# A minibinder around a loop tryptophan

A tryptophan in a surface loop dominated this site on the NADH:ubiquinone oxidoreductase intermediate-associated protein 30 domain-containing protein from Paracoccaceae. A helical minibinder of 63 residues met it with its first and third helices. All structures and binding effects described here were calculated, and none was measured.

Target sequence: MKTITASLFTLLLLLTNGSAMADNLIKTGQWAYLADTVMGGISEGTAQFEDQGTSQVIRLSGEVSTANNGGFIQVRSPVVWEAAKGKTGIKLMVKGNGDLYYLHIRSTNTRLPWHYYQQSFQTNGSWNEVRLPFEAFVKSSSLLRTTLNQSKIKTIGIVAYGKDYTADVSVKSLEFY

Starting binder: QETIKDFYKEVLRQGPLSDREKRLVKEAYLKYKALQDSGELTREEAIRKFDIRAAEIYLEDHQ

The two are predicted to dock like this:
Amino acid sequence: MKTITASLFTLLLLLTNGSAMADNLIKTGQWAYLADTVMGGISEGTAQFEDQGTSQVIRLSGEVSTANNGGFIQVRSPVVWEAAKGKTGIKLMVKGNGDLYYLHIRSTNTRLPWHYYQQSFQTNGSWNEVRLPFEAFVKSSSLLRTTLNQSKIKTIGIVAYGKDYTADVSVKSLEFY
Amino acid sequence: QETIKDFYKEVLRQGPLSDREKRLVKEAYLKYKALQDSGELTREEAIRKFDIRAAEIYLEDHQ
Repeated sequence: MKTITASLFTLLLLLTNGSAMADNLIKTGQWAYLADTVMGGISEGTAQFEDQGTSQVIRLSGEVSTANNGGFIQVRSPVVWEAAKGKTGIKLMVKGNGDLYYLHIRSTNTRLPWHYYQQSFQTNGSWNEVRLPFEAFVKSSSLLRTTLNQSKIKTIGIVAYGKDYTADVSVKSLEFY
Repeated sequence: QETIKDFYKEVLRQGPLSDREKRLVKEAYLKYKALQDSGELTREEAIRKFDIRAAEIYLEDHQ
């Protein structure tokens, strides 16, 4: 009789650990800053990771320049395999300087650096929820034979991209819905 | 509506590419731009053929 209680307790612990990545990727992800300087661009930016007790905020800010064939600053995280399986899209809680930003998604179908799926989102000075349906992501190339399959996502990037401007965007949640 | 020049800039932007890769990708761009300008290829065909060639160049060095 005493051995049955230990087995049930172990199963419950595994179930609670298995859902952490599905809740908020800002908290559970492994975000790394990347700028066009790695290919000779001159953008100047930073990513700040602010721990506010039970929440975490990523702030991506800087000067984006398209000089030298550049034009981005970003943060990128891997995604646990099949974390978005059966989900409809990505919801973000964002604040920014009123400019346009992007999600770039790479999957098992995107082998080349210039192959990805993207969708833009608008910011303002207040925290807003933005919903980005997977069906609205567009291909970067016609050589991508398929639309975004959310069950095959490998990475997500939050990107200030494609023009000369001052970037300032903060994200406190990124969840699949 | 996207031009082959716009796509070439995107390939450079999304790198990094080595000096060898940049040279070969530029040569491919100039070839397919010329074939588009002569009317031998449509815009879509030129972009597609350039993307395929850029992919070959990249994958040769990134196995």

In the starting design, binder residues F7, V11, Q14, A54 and Y58 surrounded that tryptophan, target W114, while binder D51 hydrogen-bonded to it. Helix 1 also reached the target's strand residues F72, R106 and Y161, and helix 3 lay against its L112 and L143. Every substitution was made in the binder, and each variant was built from and compared with the current lead, initially the starting design.

## E10W+I52T

Against the target, the E10W+I52T variant was predicted to perform far worse than the current lead. E10 had hydrogen-bonded to target Y116 and Y161, and I52 had rested against target L143. The variant could not be placed reliably, so either the bulky indole or the smaller, more polar threonine may have been responsible.

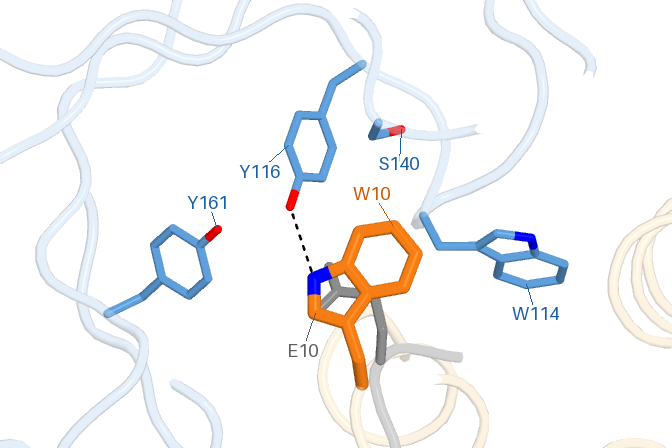
E10W near target W114, Y116, S140 and Y161, with the old side chain gray, the new one orange and target residues blue. Only one of the repeated predictions is pictured each time, with dashes for its possible hydrogen bonds; the text follows the consensus of the predictions, so the two can differ.

## D51Y+Y58M

With D51Y+Y58M, predicted binding weakened sharply, and no dependable arrangement of the complex emerged. D51 had hydrogen-bonded to target W114, H115 and S141, while Y58 had covered target L112, P113 and W114. Tyrosine probably could not reproduce the compact carboxylate's bonds, although losing the ring at 58 may also have mattered.

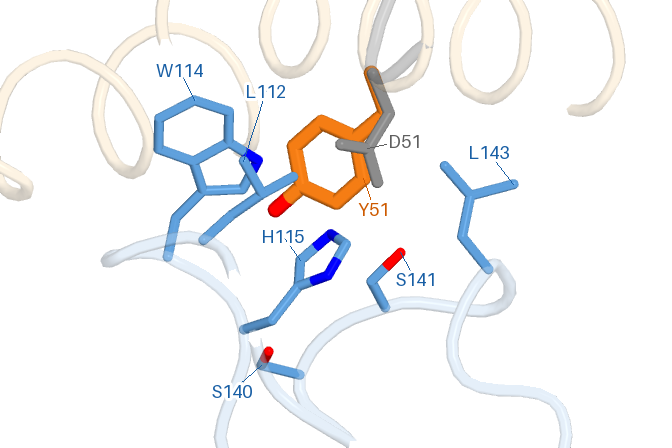
D51Y laid onto the earlier design's pose, near target W114, H115, S141 and L143.

## F7N+R13D

The modelled interaction between the target and the F7N+R13D variant suffered greatly, and its geometry was uncertain. F7 had touched target W114 and S141. R13 had lain against target F72 and hydrogen-bonded to Y161 and the G70 backbone. The pair removed an aromatic surface and replaced a long hydrogen-bond donor with a short acid, either of them a plausible cost.

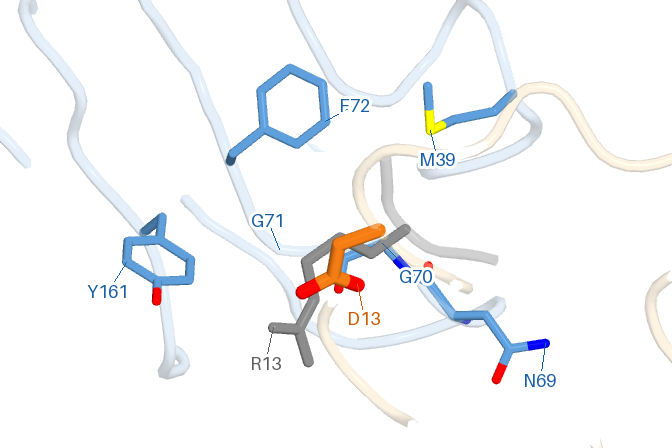
R13D beside target N69, G70, F72 and Y161.

## Q14E

Q14E gave a much worse predicted binder. The glutamate kept glutamine's contacts with target P113, W114 and Y116 and turned the hydrogen bond to R106 into a salt bridge. However, binder E10 and R13 lost their hydrogen bonds to target Y161, and R13 also lost its bond to the G70 backbone. The new charge pair apparently did not repay the disturbance nearby.

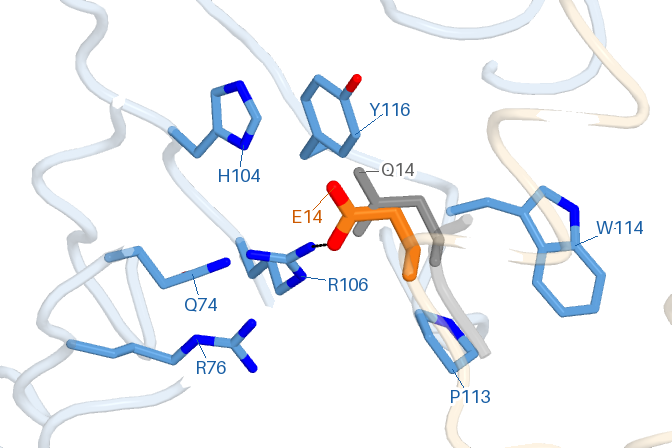
Q14E among target R106, P113, W114 and Y116.

## E10R+D51E

For variant E10R+D51E, computed affinity was similar to that of the current lead, which stayed in place. R10 bonded to the backbone of target S140 instead of Y116 and Y161, and E51 preserved the aspartate's hydrogen bonds. Elsewhere, binder F7 left target W114, binder R48 left target L143, and R13 lost its bond to Y161. Gains and losses may have balanced.

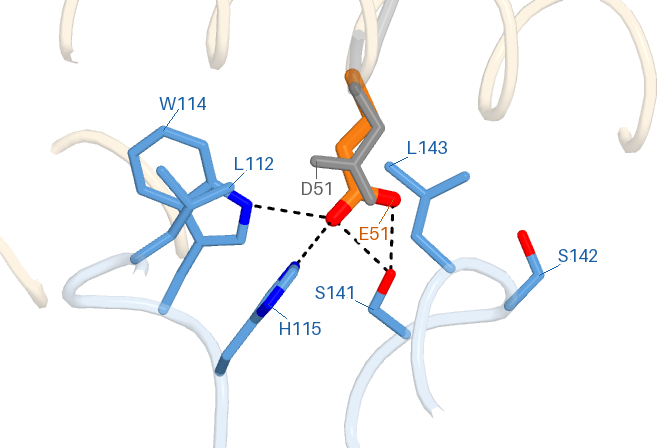
D51E beside target W114, H115, S141 and L143.

## L17I+R48W

The L17I+R48W variant was dropped, being predicted to bind far worse. L17, in a binder loop, had only grazed target W114, and R48 on helix 3 had leaned on target L143. Without a trustworthy model of the complex, the effect of branching near the loop backbone could not be separated from that of exchanging a flexible cation for an indole.

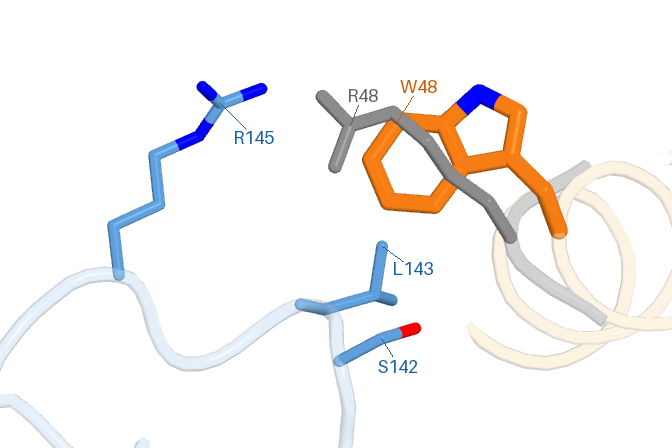
R48W near target S142, L143 and R145.

## G15A

Against the target, the G15A variant performed far worse than the current lead in the calculations, and its placement was unresolved. G15, just beyond helix 1, had scarcely met target M39 and P113, so lost contacts did not explain the result. In this sequence, the added methyl group may have disturbed the turn or the seating of its neighbours.

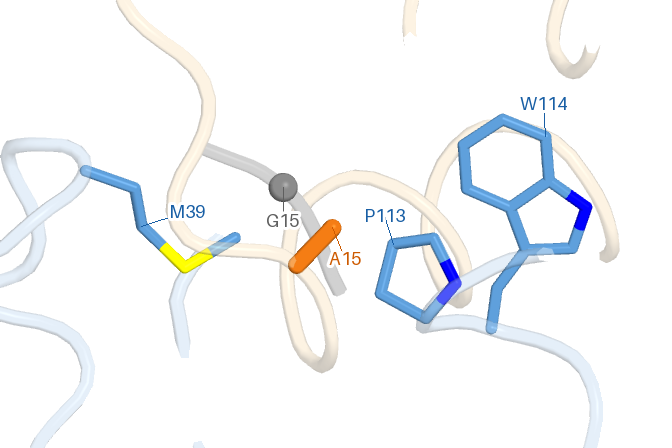
G15A near target M39, P113 and W114.

## E10F+L12H

With E10F+L12H, computed binding weakened greatly, leaving no credible bound orientation. Phenylalanine could not make E10's hydrogen bonds to target Y116 and Y161, and histidine put a polar ring where L12 had touched target N69. An aromatic residue at 10 had again fared poorly, though again with another substitution present.

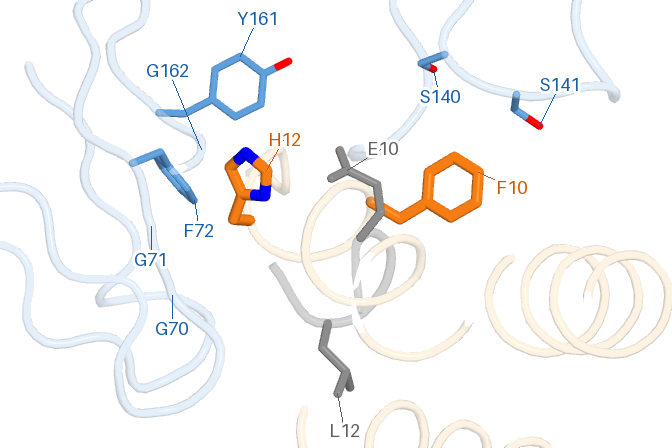
E10F+L12H with target G70, F72, S140 and Y161.

## A54I+Y58M

The predicted interaction between the target and the A54I+Y58M variant suffered severely. A54 and Y58, a turn apart on helix 3, had both touched target W114, with Y58 extending over L112 and P113. The new contacts were too uncertain to interpret, but crowding at 54 and loss of the flat ring at 58 were both possible causes.

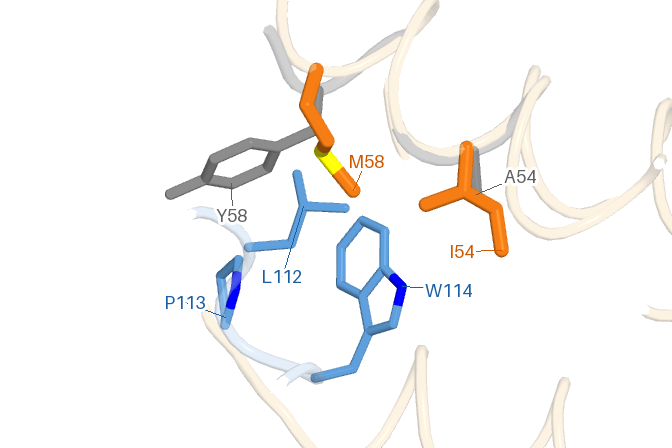
A54I+Y58M laid onto the earlier design's pose, beside target L112, P113 and W114.

## R48A+Y58D

R48A+Y58D made a much worse binder by prediction, with no well-defined position on the target. Alanine removed the long side chain that had reached target L143. Aspartate introduced a charge where tyrosine had covered the largely nonpolar L112, P113 and W114, probably a poor exchange, although its share of the loss was not isolated.

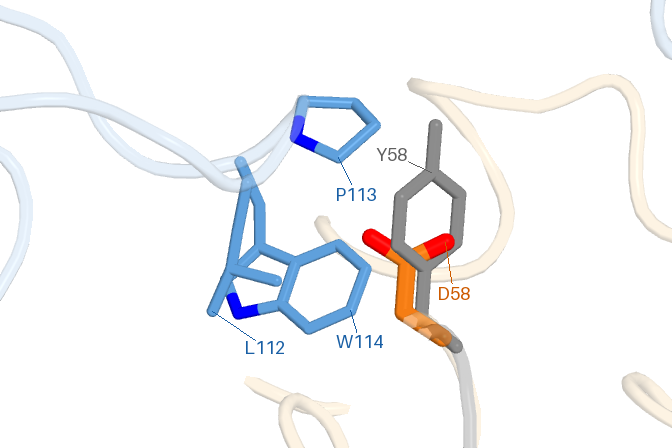
Y58D laid onto the earlier design's pose, beside target L112, P113 and W114.

## R13A+D51T

For variant R13A+D51T, expected affinity was lower than that of the current lead, and the binder sat differently. A13 made no lasting contact where arginine had engaged target G70, F72 and Y161. T51 touched target R111 and L112 instead of bonding to W114, H115 and S141. Together, the original polar side chains seemed to have helped orient the binder.

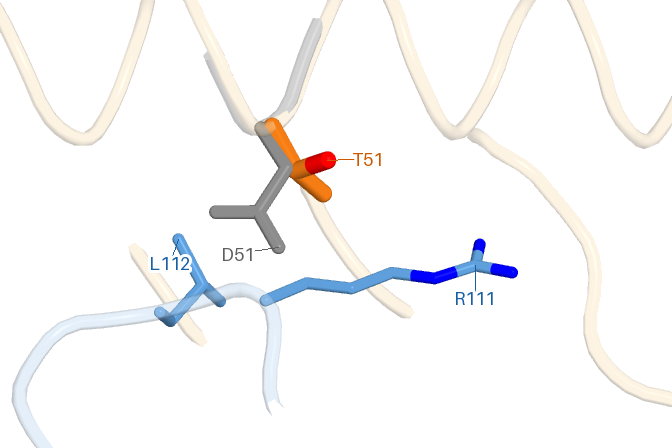
D51T near target R111 and L112, with the old binder laid onto the new pose.

## V11M

The V11M variant was kept, with far better predicted binding, and became the current lead. Both valine and methionine at this helix 1 position touched target W114, so no new partner explained the gain. The longer, flexible side chain may have fitted the indole better in this setting, and methionine generally suits a helix better than valine does.

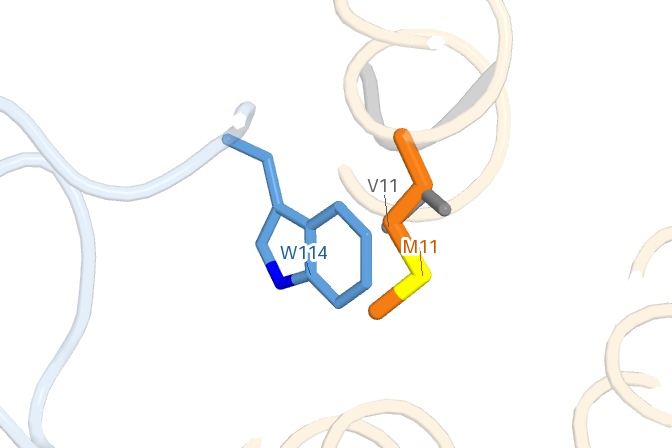
V11M beside target W114.

## Q14E+G15A

Against the target, the Q14E+G15A variant was computed to perform far worse than the current lead. A15 gained contact with target P113 and W114, while E14 formed a salt bridge with R106 and left P113. The hydrogen bonds from binder E10 and R13 that Q14E alone had cost disappeared again, suggesting that the glutamate remained a liability.

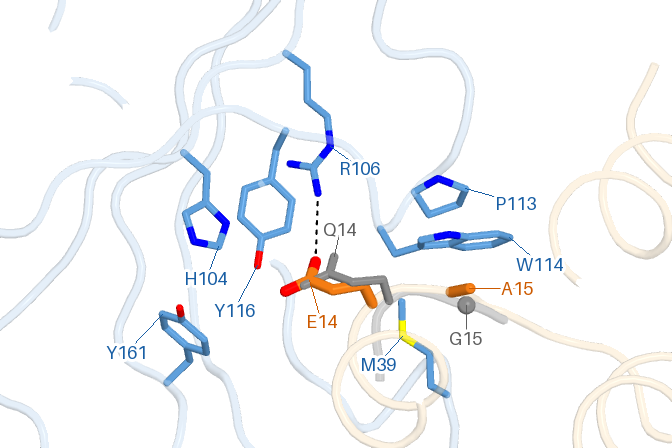
Q14E+G15A among target R106, P113, W114 and Y116.

## E10K+Q14W

With E10K+Q14W, predicted binding improved, and both substitutions joined M11 in the current lead. W14 gave up glutamine's contacts with target R106 and P113 but spread across F72, H104, V159 and Y161, stayed against W114 and Y116, and hydrogen-bonded to Y116. K10 left Y116 and Y161 to lie along W114 and bond to the target's S140 backbone.

Binder R13 lost its packing against target G70 and F72 and its bond to Y161. Filling a largely aromatic hollow with an indole plausibly outweighed these losses, but neither substitution was tested alone.

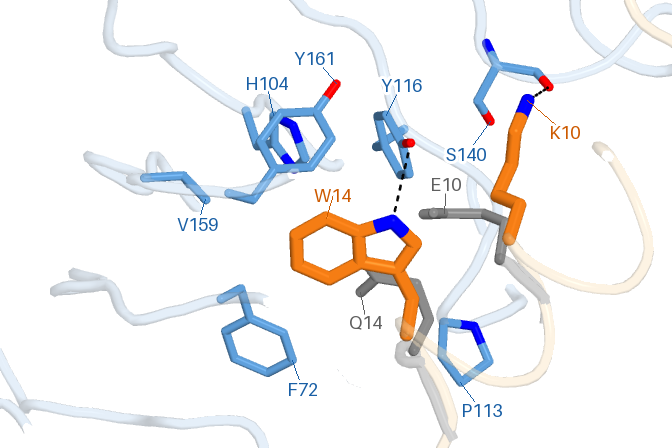
E10K+Q14W among target F72, H104, Y116, S140, V159 and Y161.

## R13W+W14S

The computed interaction between the target and the R13W+W14S variant suffered. W13 bonded to the backbone of target N69 and G70 and lay across G70, G71, F72, Y161 and G162. S14, however, reached only P113 and W114. Binder K10 gained target Y116, and binder K22 replaced P16 against target M39. An indole at 13 apparently could not compensate for vacating the hollow at 14.

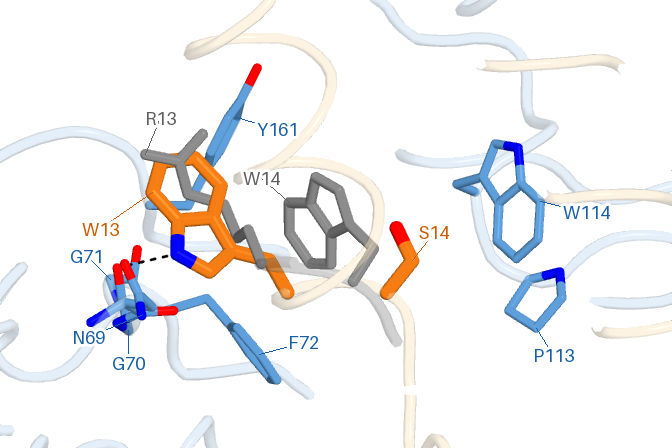
R13W+W14S with target N69, G70, F72, P113, W114 and Y161.

## Y29F+D51E

Y29F+D51E brought essentially no change in predicted binding and was not carried forward. Position 29, on helix 2, had no persistent target contact with either ring. E51 lost some packing against target H115 but kept the hydrogen bonds to W114, H115 and S141, again suggesting that the carboxylate mattered more than side-chain length.

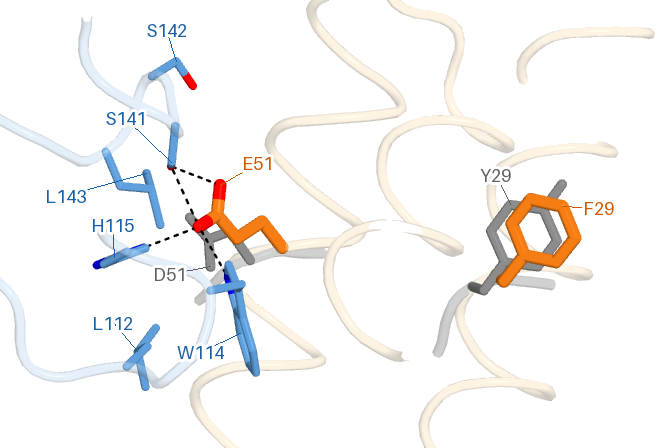
Y29F+D51E, shown with target W114, H115, S141 and L143.

## G15L+L59E

For variant G15L+L59E, modelled affinity fell below that of the current lead. L15 reached target P113 and W114, but E59 only brushed target L112, against which leucine had rested, and binder R13 lost its bond to the G70 backbone. Excess bulk in the loop or a charge beside a nonpolar partner could each have contributed.

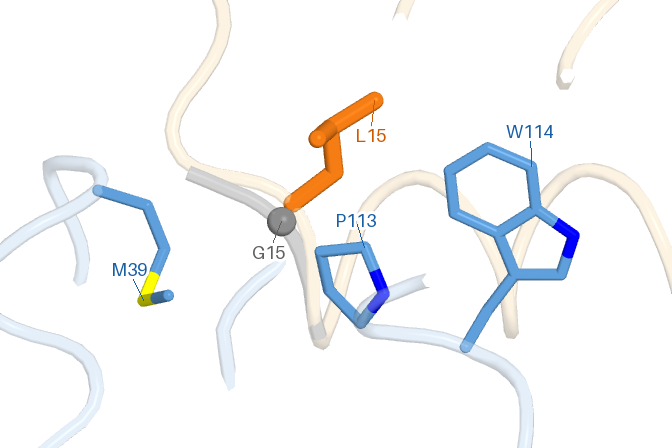
G15L near target M39, P113 and W114.

## A54V

The A54V variant was dropped, with far weaker computed binding. Valine touched target W114 as alanine had, and binder L17 now met that ring too, so the contacts alone did not explain the loss. A branched side chain may have crowded the tryptophan or strained helix 3, consistent with the result for A54I+Y58M.

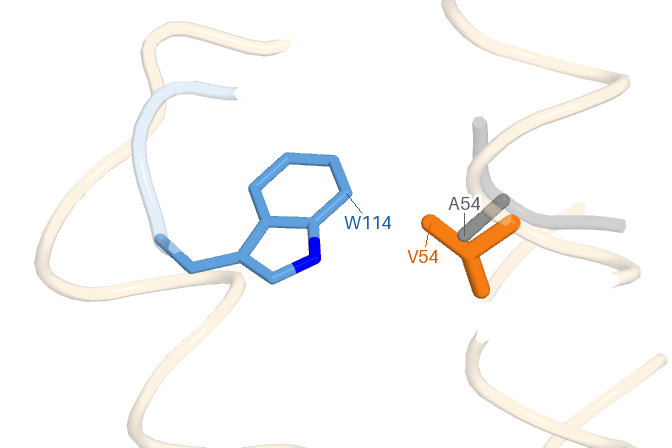
A54V beside target W114.

## M11V+G15A

Against the target, the M11V+G15A variant was predicted to perform better than the current lead, and replaced it. V11 maintained contact with target W114. A15 settled against P113 and W114, where glycine had offered little, and binder W14 gained P113.

Alanine at 15 had been harmful in the starting design, and valine at 11 had been much inferior to methionine there. This variant differed from the lone G15A variant only by K10 and W14, which suggested that those residues had changed what the loop could accommodate.

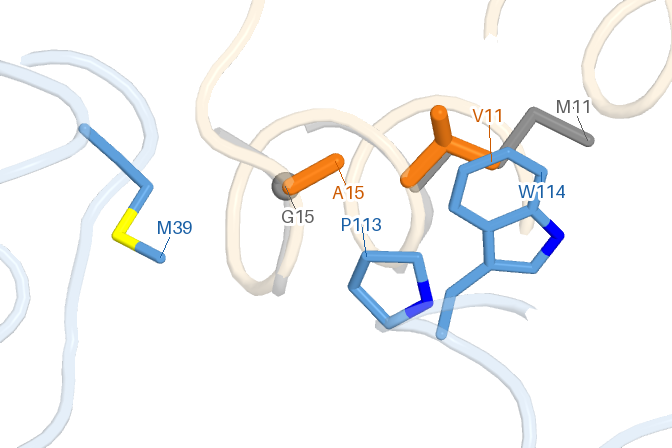
M11V+G15A with target M39, P113 and W114.

## The resulting design

The best design overall carried E10K+Q14W+G15A, with position 11 back at valine. It was predicted to bind far better than the starting design, and its interface was modelled with confidence.

Final binder: QETIKDFYKKVLRWAPLSDREKRLVKEAYLKYKALQDSGELTREEAIRKFDIRAAEIYLEDHQ

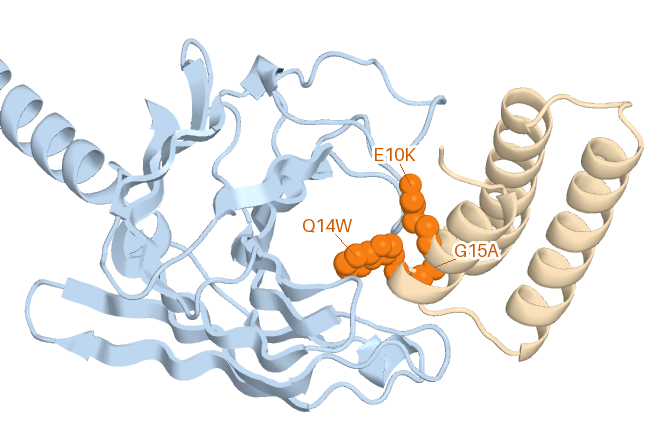
The whole final complex, with the target pale blue, the binder pale orange and the side chains that differ from the start as orange spheres.

## What the target wanted from a binder

The predictions favored a close, mostly nonpolar enclosure of target W114, formed by binder F7, valine or methionine at 11, a small alanine at 54 and the ring of Y58. They also favored an acid at 51, either aspartate or glutamate, bonded to target W114, H115 and S141. Around this core, binder R48 and I52 covered target L143, and A55 and L59 covered L112.

On helix 1, the preferred combination placed tryptophan at 14 against the target's aromatic strand surface, lysine at 10 by the S140 backbone and arginine at 13 by the G70 backbone. Alanine at 15 was favored only alongside K10, V11 and W14.

The clearest things to avoid were glutamate at 14 and added bulk at 54. Aromatics at 10, replacements for R13, R48 or Y58, uncharged residues at 51, serine at 14, leucine at 15 and an acid at 59 also accompanied weaker predicted binding, although that evidence came only from paired substitutions.